The surface this nanobody covers is a patchwork of short helices, loops and a stretch of strand, with histidines and acidic side chains set among greasy ones. It belongs to a leucine-rich repeat domain-containing protein from Enterococcus. Every structure and outcome here is computed, and none has been checked by experiment.

The target: MNTELENILTSEIDPLVSTFITRVVEPENQTAIQIKDRNLERCLKEHFGLSENEPITDKHMESLIVLDVSNQEIADLSGMEHAKNIENFRFNNNRVSDLSPLGELPNIKIIGADSNQISSLETLKDCPFT

The starting nanobody: QVQLVESGGGLVQAGGSLRLSCAVSGRTLGINLVGWFRQAPGKEREFVAGIYWISGRPYVADSAKGRFTISRDNAKNSVYLQMDSLKPEDTALYYCAAILNSGLSPRDTAENYDYWGQGTQVTVSS

Predicted structure:
């Protein structure tokens, strides 16, 4: 009897109401961040002590202040745009060409980007280079 | 800057227990791992245990495994080292230390830790 009532109520919930209920019932949780480059993902998971099955989240990325992933055969920095507090980021000796993931990071002070495949520094015009 | 303050050390009989606390304050954003090291007189600083700040995953040295447990209280920004079955060779000055997000360096190597507390003495009588 109670099970049928629960099924009826659940099935009749408007999609907009269901979305609101999910948001209210589930407190604001960490959001999984997709890291496209397999080597960057491995480095970040190792850095945070995460297993292969554990997602990298926005809380992980926001905690980054200093990160060195030099010599890791990284080609794609996608996902680093979530490192909103990063100040020192080194990725020397990688294969990076597109710096656009770094373009809106407000706190960048040091970039280590030597020995990559970068042809334009326009994205980093307000940042010091090392 | 991060400040680390240890407490809970003291004198205990062999076989006894102590719980050390490390209060973490200041700019805690960017802390990767908080760990405990110990140093007996005339010996090198030795890693005991650490805990990843965000995930809460412990990392315990083989010599401490089974006797020592590390935990954290996120509400108090504190890390605890529960030490059971204490032996006289556990006598040392115990330091709390923190790694800022600085890459892939080994977590059991003192030179890779950026912030250090003053230490708390643990003395185990026989």
């Amino acid at each position: 009897m109670n099970t049928e009532l629960e099924n009826i109520l659940t099935s009749e919930i408007d999609p907009l109401v269901s979305t609101f209920i999910t948001r209210v019932v589930e407190p604001e949780n960490q959001t999984a961040i997709q890291i496209k480059d397999r080597n960057l993902e491995r480095c970040l998971k190792e850095h945070f002590g995460l297993s292969e099955n554990e997602p990298i989240t926005d809380k992980h990325m926001e905690s980054l202040i200093v990160l060195d992933v030099s010599n890791q055969e990284i080609a794609d920095l996608s996902g680093m745009e979530h490192a909103k507090n990063i100040e020192n980021f080194r990725f020397n000796n990688n294969r990076v060409s597109d710096l656009s993931p770094l373009g809106e990071l407000p706190n960048i002070k040091i970039i280590g980007a030597d020995s990559n495949q970068i042809s334009s520094l326009e994205t980093l015009k307000d940042c010091p280079f090392t | 800057q991060v400040q680390l303050v240890e407490s809970g050390g003291g004198l205990v009989q062999a076989g006894g227990s102590l719980r050390l606390s490390c209060a973490v304050s200041g700019r805690t954003l960017g802390i990767n791992l908080v760990g405990w090291f110990r140093q007996a007189p005339g010996k090198e600083r030795e890693f005991v245990a650490g805990i990843y700040w965000i995930s809460g995953r412990p990392y315990v040295a083989d010599s401490a495994k089974g006797r020592f447990t590390i935990s954290r209280d996120n509400a108090k920004n504190s890390v605890y080292l529960q030490m059971d079955s204490l032996k006289p060779e556990d006598t040392a000055l115990y330091y709390c230390a923190a790694i800022l997000n600085s890459g892939l360096s080994p977590r059991d190597t003192a030179e890779n830790y950026d912030y250090w507390g003053q230490g708390t003495q643990v003395t185990v009588s026989s």

Residues are numbered sequentially along each chain, without an antibody numbering scheme. Each step mutates the running best, initially the starting nanobody, and is compared with it.

Could L104M tighten binding? The binder's Leu104, in the CDR3 loop, rests against the target's Cys43, Glu46 and His47. No, predicted binding stays about level, so leucine stays. Methionine keeps Cys43 and Glu46 and trades His47 for Gln72, while contacts made by the binder's Ser102 appear and some made by Asn101 vanish. The two similarly sized hydrophobic side chains seem to serve equally well.

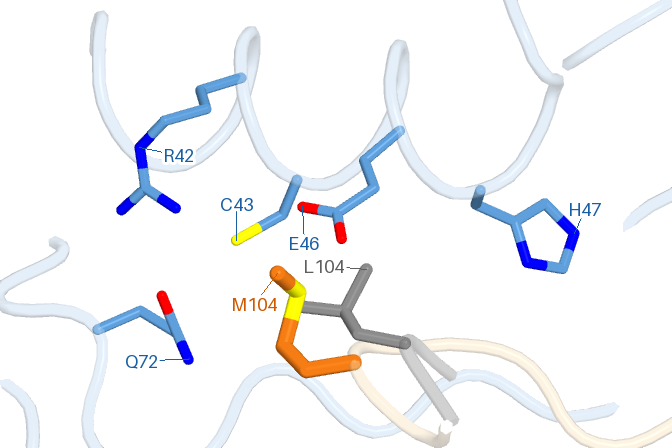
L104M near the target's Cys43, Glu46, His47 and Gln72, with the old side chain gray, the new one orange and target residues blue. Throughout, dashed lines are the polar contacts of just the one model drawn; a bond that most other predictions lack is treated as absent in the text.

True or false: L29N, G30Y, I54P and L104F together strengthen binding? Besides the Leu104 patch, these touch Leu29, which lies on the target's Ile65 and Asn85; Gly30, whose backbone hydrogen-bonds to that of the target's Ser63; and Ile54, which meets the target's His60 and Ser63. False; predicted binding weakens. No reliable docked arrangement emerges, and with all three CDR loops altered, no single mutation can be blamed.

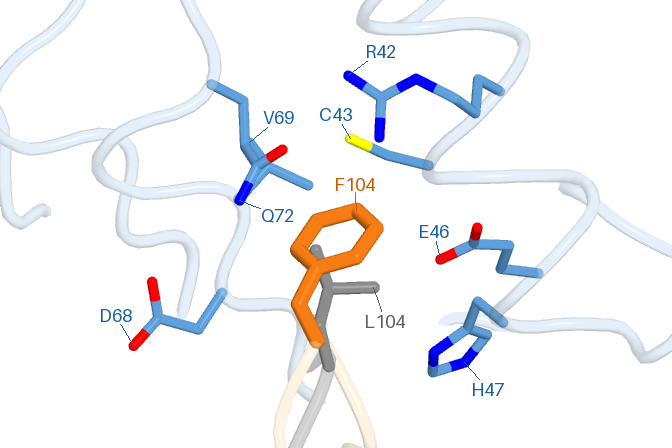
L104F beside the target's Cys43, Glu46, His47 and Gln72.

Where do I54V and R57D land as a pair: stronger, weaker or unchanged? Both are in CDR2, where Ile54 covers the target's His60 and Ser63, and Arg57 hydrogen-bonds to the target's Gly49 backbone and forms a salt bridge with its Glu54. Weaker, by prediction. The model cannot place this variant with confidence. Aspartate would face Glu54 with a like charge, a plausible cause, though the smaller valine may contribute.

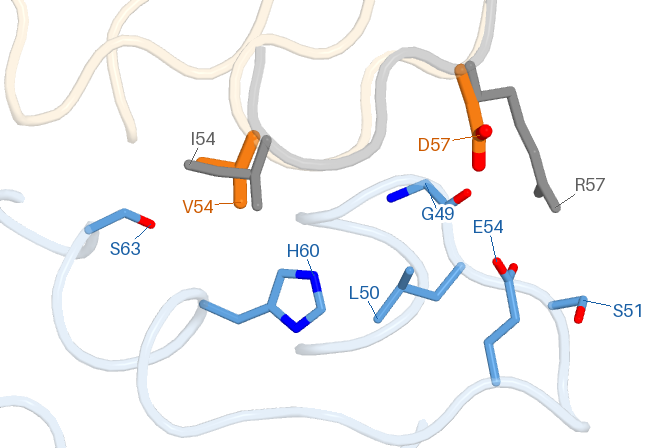
R57D and I54V with the target's Gly49, Glu54, His60 and Ser63.

Could L29I, G30R, N32L and I54W improve the grip? Leu29, Gly30 and Ile54 line the target's surface around Ser63, and the binder's Asn32 hydrogen-bonds to both backbone and side chain of the target's His47. No, binding is predicted to fall sharply. There is no dependable pose to inspect, but arginine and tryptophan add considerable bulk and may crowd the interface.

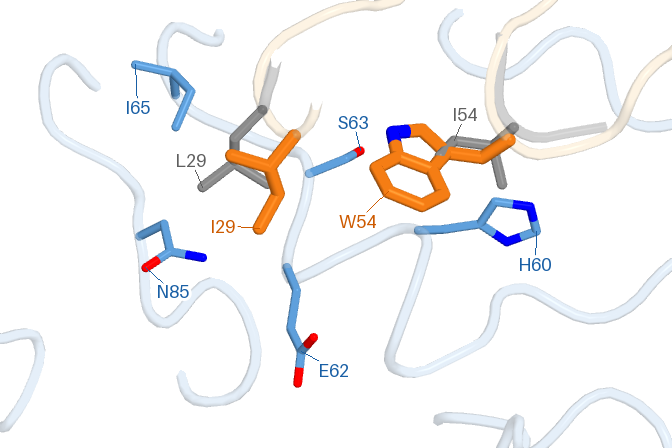
I54W and L29I near the target's His60, Ser63, Ile65 and Asn85.

True or false: G30L, R57T, G103N and R107L make a stronger binder? Gly30 bonds to the target's Ser63 and Arg57 to its Gly49 and Glu54, while Gly103 and Arg107 in CDR3 both hydrogen-bond to its His47. False; computed binding is far weaker, with no trustworthy pose. Losing the salt bridge and two flexible glycines at once could be too much, though the effects cannot be separated.

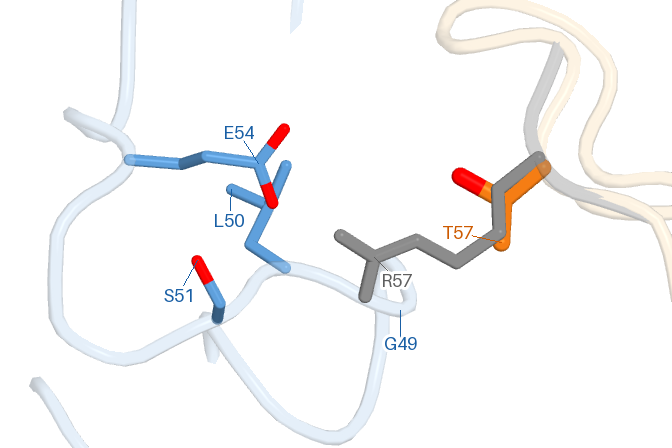
R57T, laid onto the earlier design's pose, near the target's Gly49 and Glu54.

Do I54L and R57K give a stronger binder, a weaker one or no change? Again, Ile54 sits on the target's His60 and Ser63, and Arg57 engages its Gly49 and Glu54. A stronger binder is predicted, and this becomes the running best. Leucine keeps His60 and exchanges Ser63 for Phe48, while lysine preserves the backbone hydrogen bond and the salt bridge. The binder's Asn101 lets go of the target's His47 and Ser63. Reaching an aromatic ring without giving up the charge pair may explain the gain, but the credit is shared.

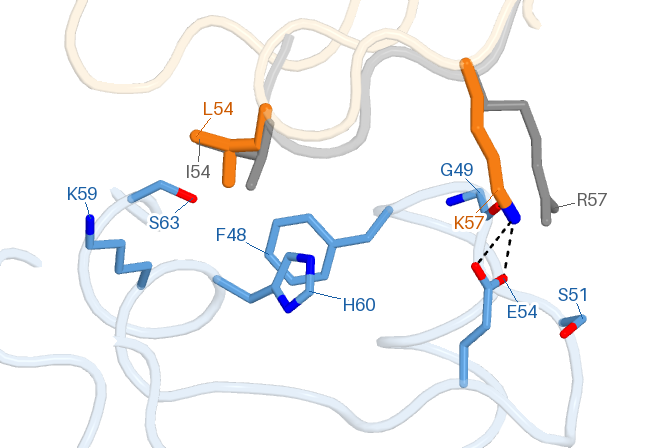
R57K and I54L among the target's Phe48, Gly49, Glu54 and His60.

Could L54Y boost binding? The binder's Leu54 now nestles against the target's Phe48 and His60. No, it is predicted to reduce binding. Tyrosine leaves both for Ser63, and a new hydrogen bond from the binder's Ser55 to the Phe48 backbone does not compensate. The ring is probably too large for the spot leucine occupies.

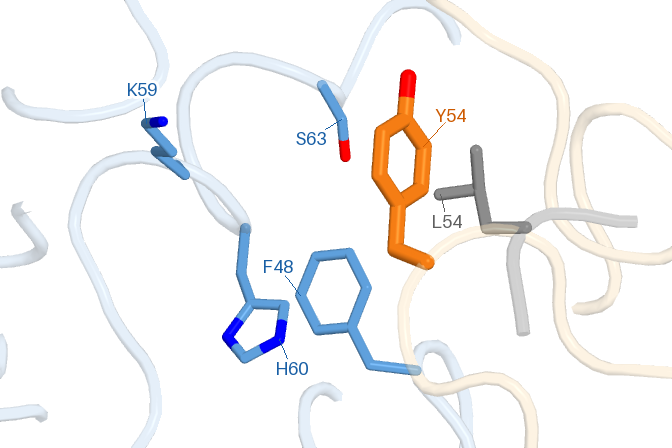
L54Y near the target's Phe48, His60 and Ser63.

True or false: S102R strengthens binding? The binder's Ser102, in CDR3, only grazes the target's His47. False; modelled binding gets weaker. Arginine lies against the target's Val66 and bonds to it backbone to backbone. The binder's Asn101 regains His47 and Ser63, while Arg107 loses a hydrogen bond to the target's Glu46 backbone. These contacts do not clearly explain the decline.

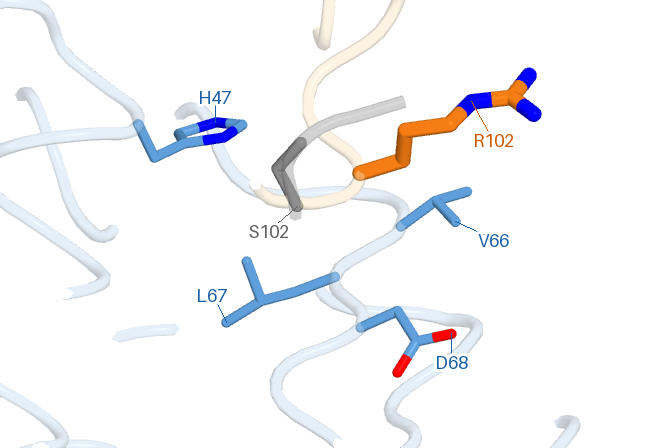
S102R beside the target's His47, Val66, Leu67 and Asp68.

Which bin suits G30Y, Y52Q, S102A and L104I: stronger, weaker or the same? Gly30 and Ser102 are only in light contact, but Tyr52 covers the target's Phe48 and Gly49, and Leu104 its Cys43, Glu46 and Gln72. Much weaker, the prediction says, and no convincing complex forms. Removing the tyrosine ring is one suspect among four.

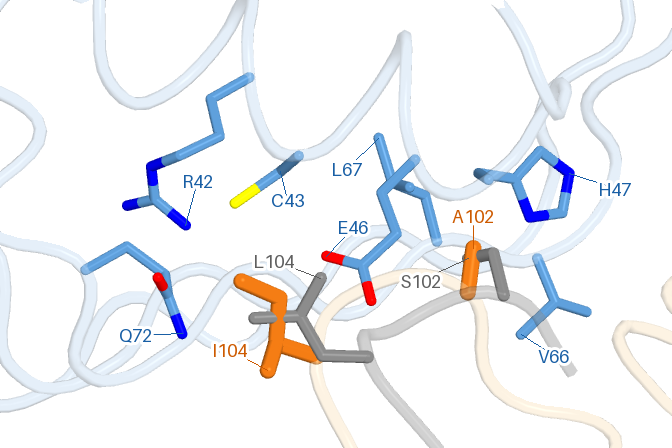
S102A and L104I near the target's Cys43, Glu46, His47 and Val66.

Could S55D, G103S, L104M and S105I raise affinity? Neither serine has a lasting target contact, Gly103 brushes the target's His47 and Asp68, and Leu104 sits on its Cys43, Glu46 and Gln72. Yes, predicted affinity rises, and all four join the running best. Asp55 hydrogen-bonds to the target's His60, and Ser103 bonds to its Cys43 backbone while leaning on His47. Met104 keeps leucine's partners, and Ile105 finds none. The binder's Asn101 picks up the target's Leu67, while Arg107 releases the His47 backbone. The new hydrogen bonds are the likeliest source of the gain, especially as L104M alone was neutral earlier, but neither is tested separately.

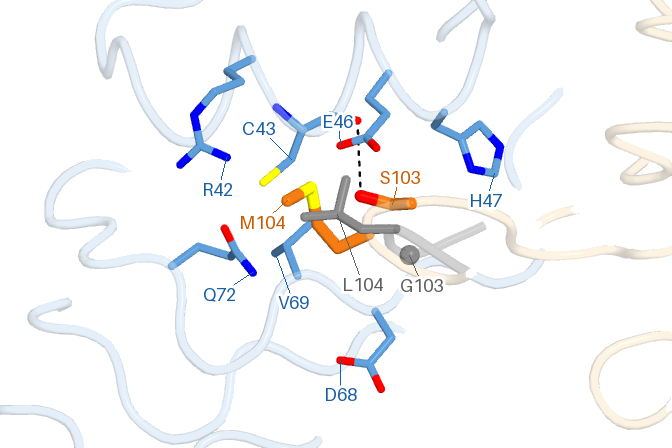
L104M and G103S with the target's Cys43, Glu46, His47 and Gln72.

True or false: L29Y with Y52S improves binding? Leu29 spans the target's Ser63, Ile65 and Asn85, and Tyr52 lies over its Phe48 and Gly49. False; binding is expected to be far weaker, and the binder's placement becomes uncertain. Serine cannot replace a ring's broad surface, and tyrosine may fit poorly at position 29.

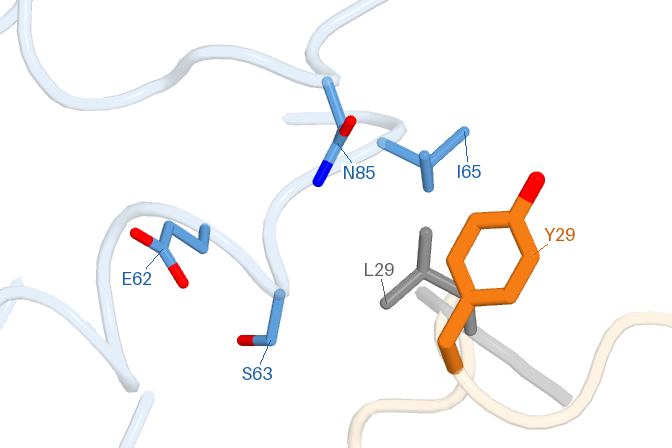
L29Y, laid onto the earlier design's pose, near the target's Ser63, Ile65 and Asn85.

Are L54P, S103T, M104L and R107H together a gain, a loss or a draw? Leu54 touches the target's His60, while Ser103, Met104 and Arg107 grip its helix at Cys43, Glu46 and His47. A large predicted loss, leaving no reliable pose. Leucine has already worked at 104, so suspicion falls on the others: proline constrains the backbone, threonine adds a branch, and histidine lacks arginine's reach.

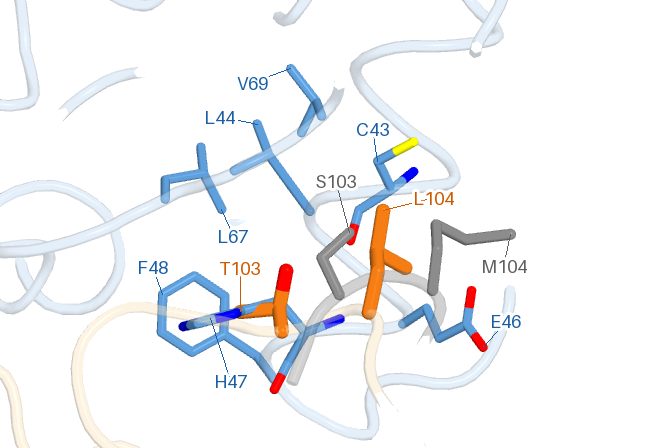
M104L and S103T, laid onto the earlier design's pose, beside the target's Cys43, Glu46 and His47.

Could L29A, L54I, D55S and M104R help? Leu29 covers the target's Ile65 patch, Leu54 and Asp55 share its His60, and Met104 rests on its Cys43, Glu46 and Gln72. No, computed binding drops steeply, and the model settles on no clear arrangement. Trimming one hydrophobic contact, putting a charge in another and removing the aspartate could all cost something.

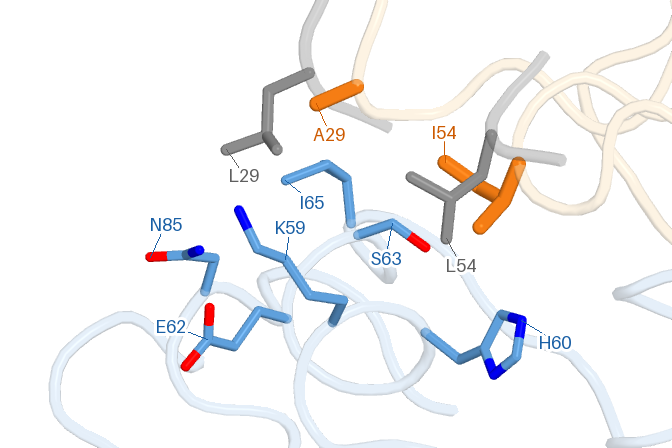
L29A and L54I near the target's His60, Ser63, Ile65 and Asn85.

True or false: L54V, D55Y, L100Y and N101L strengthen binding? The first two alter the pair at the target's His60. In CDR3, Leu100 touches the target's Val66, and Asn101 lies along its Val66 and Leu67, hydrogen-bonding to the Asp68 backbone. False; predicted binding is much weaker. Without a credible pose the cause is open, though leucine's side chain cannot hydrogen-bond as asparagine's can.

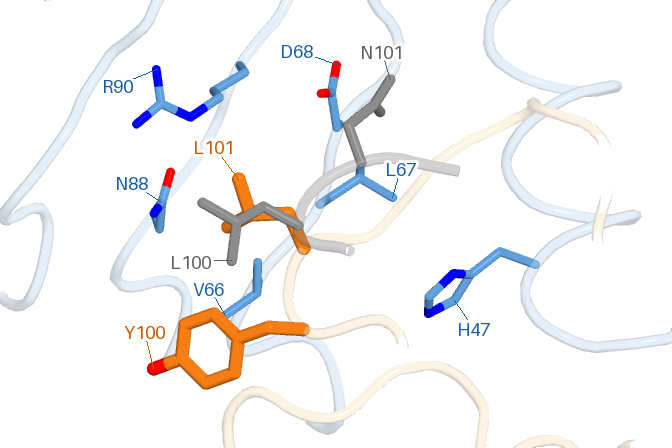
N101L and L100Y along the target's Val66, Leu67 and Asp68.

How does Y52D sort: stronger, weaker or unchanged? The binder's Tyr52 lies across the target's Phe48 and Gly49. Far weaker, according to the model, which no longer docks the binder with confidence. Here a single mutation is responsible. A short, charged side chain probably cannot stand in for the ring on this surface, which fits the earlier losses involving glutamine and serine here.

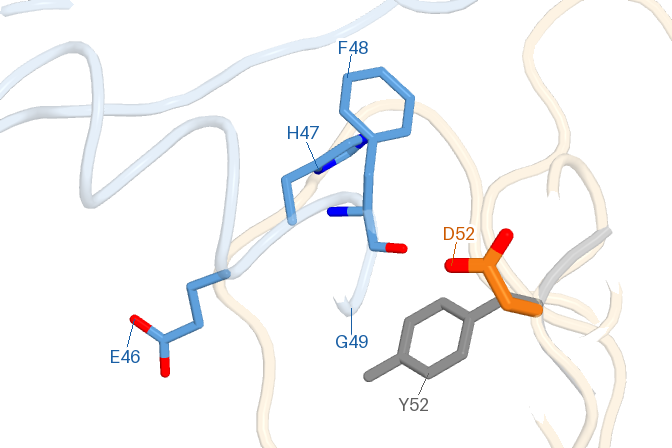
Y52D, laid onto the earlier design's pose, beside the target's His47, Phe48 and Gly49.

Could G30L and K57R enhance binding? Gly30 makes its backbone hydrogen bond to the target's Ser63, and Lys57 holds the target's Gly49 and Glu54. No, they are expected to weaken it. Arginine keeps lysine's contacts, but Leu30 gives up the backbone bond and settles on the target's Ile65, while the binder's Leu29 loses Ile65 and Asn85. Asp55 also loses the target's His60, though Leu54 gains Phe48 and Ser63. The new leucine may be displacing its neighbor, but this pair cannot prove it.

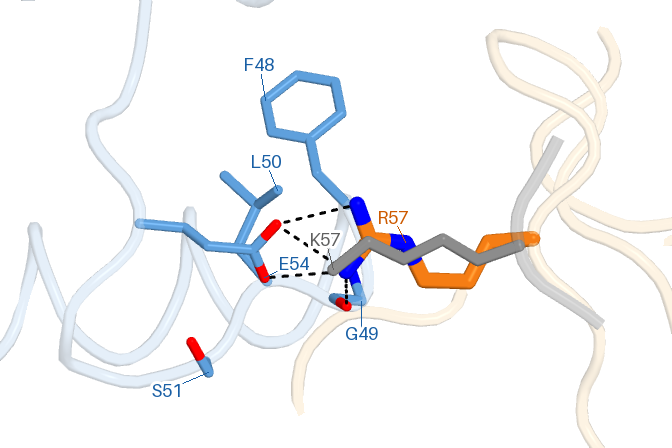
K57R with the target's Gly49, Ser51 and Glu54.

True or false: D55S with N101D tightens binding? Asp55 hydrogen-bonds to the target's His60, and Asn101 follows its strand from Val66 to Asp68. False; modelled binding falls a long way. Ser55 bonds to the target's Phe48 backbone instead, and Asp101 retains only Val66. The binder's Lys57 and Ser103 also lose their hydrogen bonds to the target's backbone. Serine at 55 was tolerated in earlier designs, so the likelier problem is a negative charge placed near the target's Asp68.

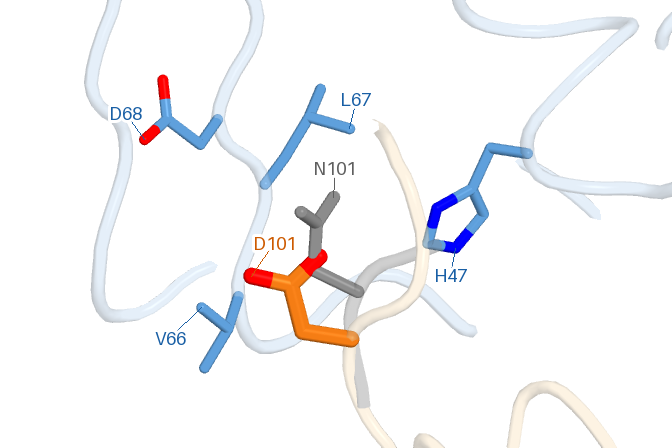
N101D beside the target's Val66, Leu67 and Asp68.

Does N32G make the binder stronger, weaker or no different? Asn32, in CDR1, presses on the target's His47 and hydrogen-bonds to its side chain and backbone. Stronger, by prediction, and the mutation is kept. Glycine hardly reaches His47, but the binder's Tyr52 now packs against that histidine and Ser102 hydrogen-bonds to it, while Lys57 loses its bond to the target's Gly49. Removing a side chain apparently lets the neighboring loops close in.

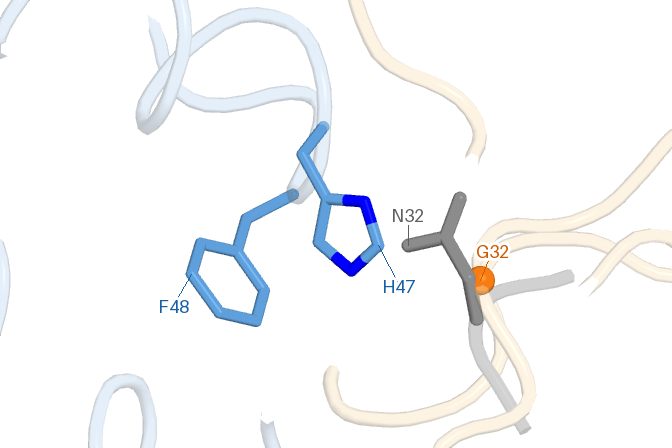
N32G near the target's His47 and Phe48.

The best design overall carries N32G, I54L, S55D, R57K, G103S, L104M and S105I. It has a confidently modelled interface and is predicted to bind far better than the starting nanobody.

Its sequence: QVQLVESGGGLVQAGGSLRLSCAVSGRTLGIGLVGWFRQAPGKEREFVAGIYWLDGKPYVADSAKGRFTISRDNAKNSVYLQMDSLKPEDTALYYCAAILNSSMIPRDTAENYDYWGQGTQVTVSS

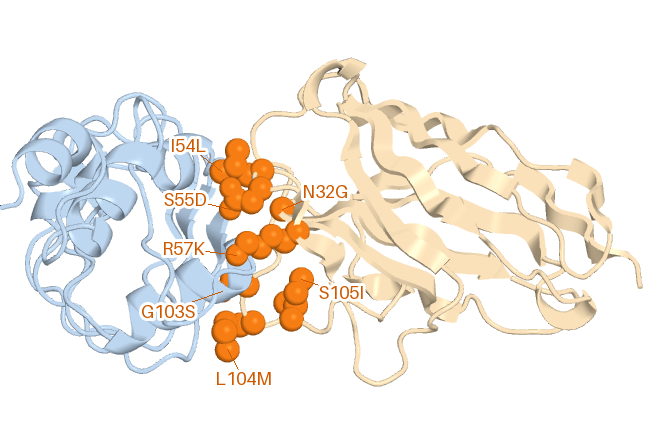
The whole final complex, with the target pale blue, the binder pale orange and side chains that differ from the start as orange spheres.

So what does this target want? The predictions favor surrounding its His47 with the binder's Tyr52, Ser102 and Ser103, with glycine at 32 leaving them room. The best single-mutation evidence supports that glycine, the tyrosine at 52 over the target's Phe48 and Gly49, and leucine rather than tyrosine at 54 against its Phe48 and His60. Beside that leucine, the favored design has Asp55 hydrogen-bonding to His60.

Around the edges, it meets the target's acidic residues with positive charges: Arg27 to Glu87, Lys57 to Glu54 and Arg107 to Glu46. Methionine or leucine at 104 covers the target's Cys43 and Glu46, while Leu100 and a neutral, polar Asn101 follow its strand from Val66 to Asp68. Leu29 and Gly30 hold the target's Ser63 and Ile65.

The predictions disfavor aspartate at 52, tyrosine at 54 and arginine at 102. Less firmly, since these came with other mutations, they argue against any other small polar residue at 52, bulk at 30, and negative charge at 57 or 101, where the target has acidic side chains of its own.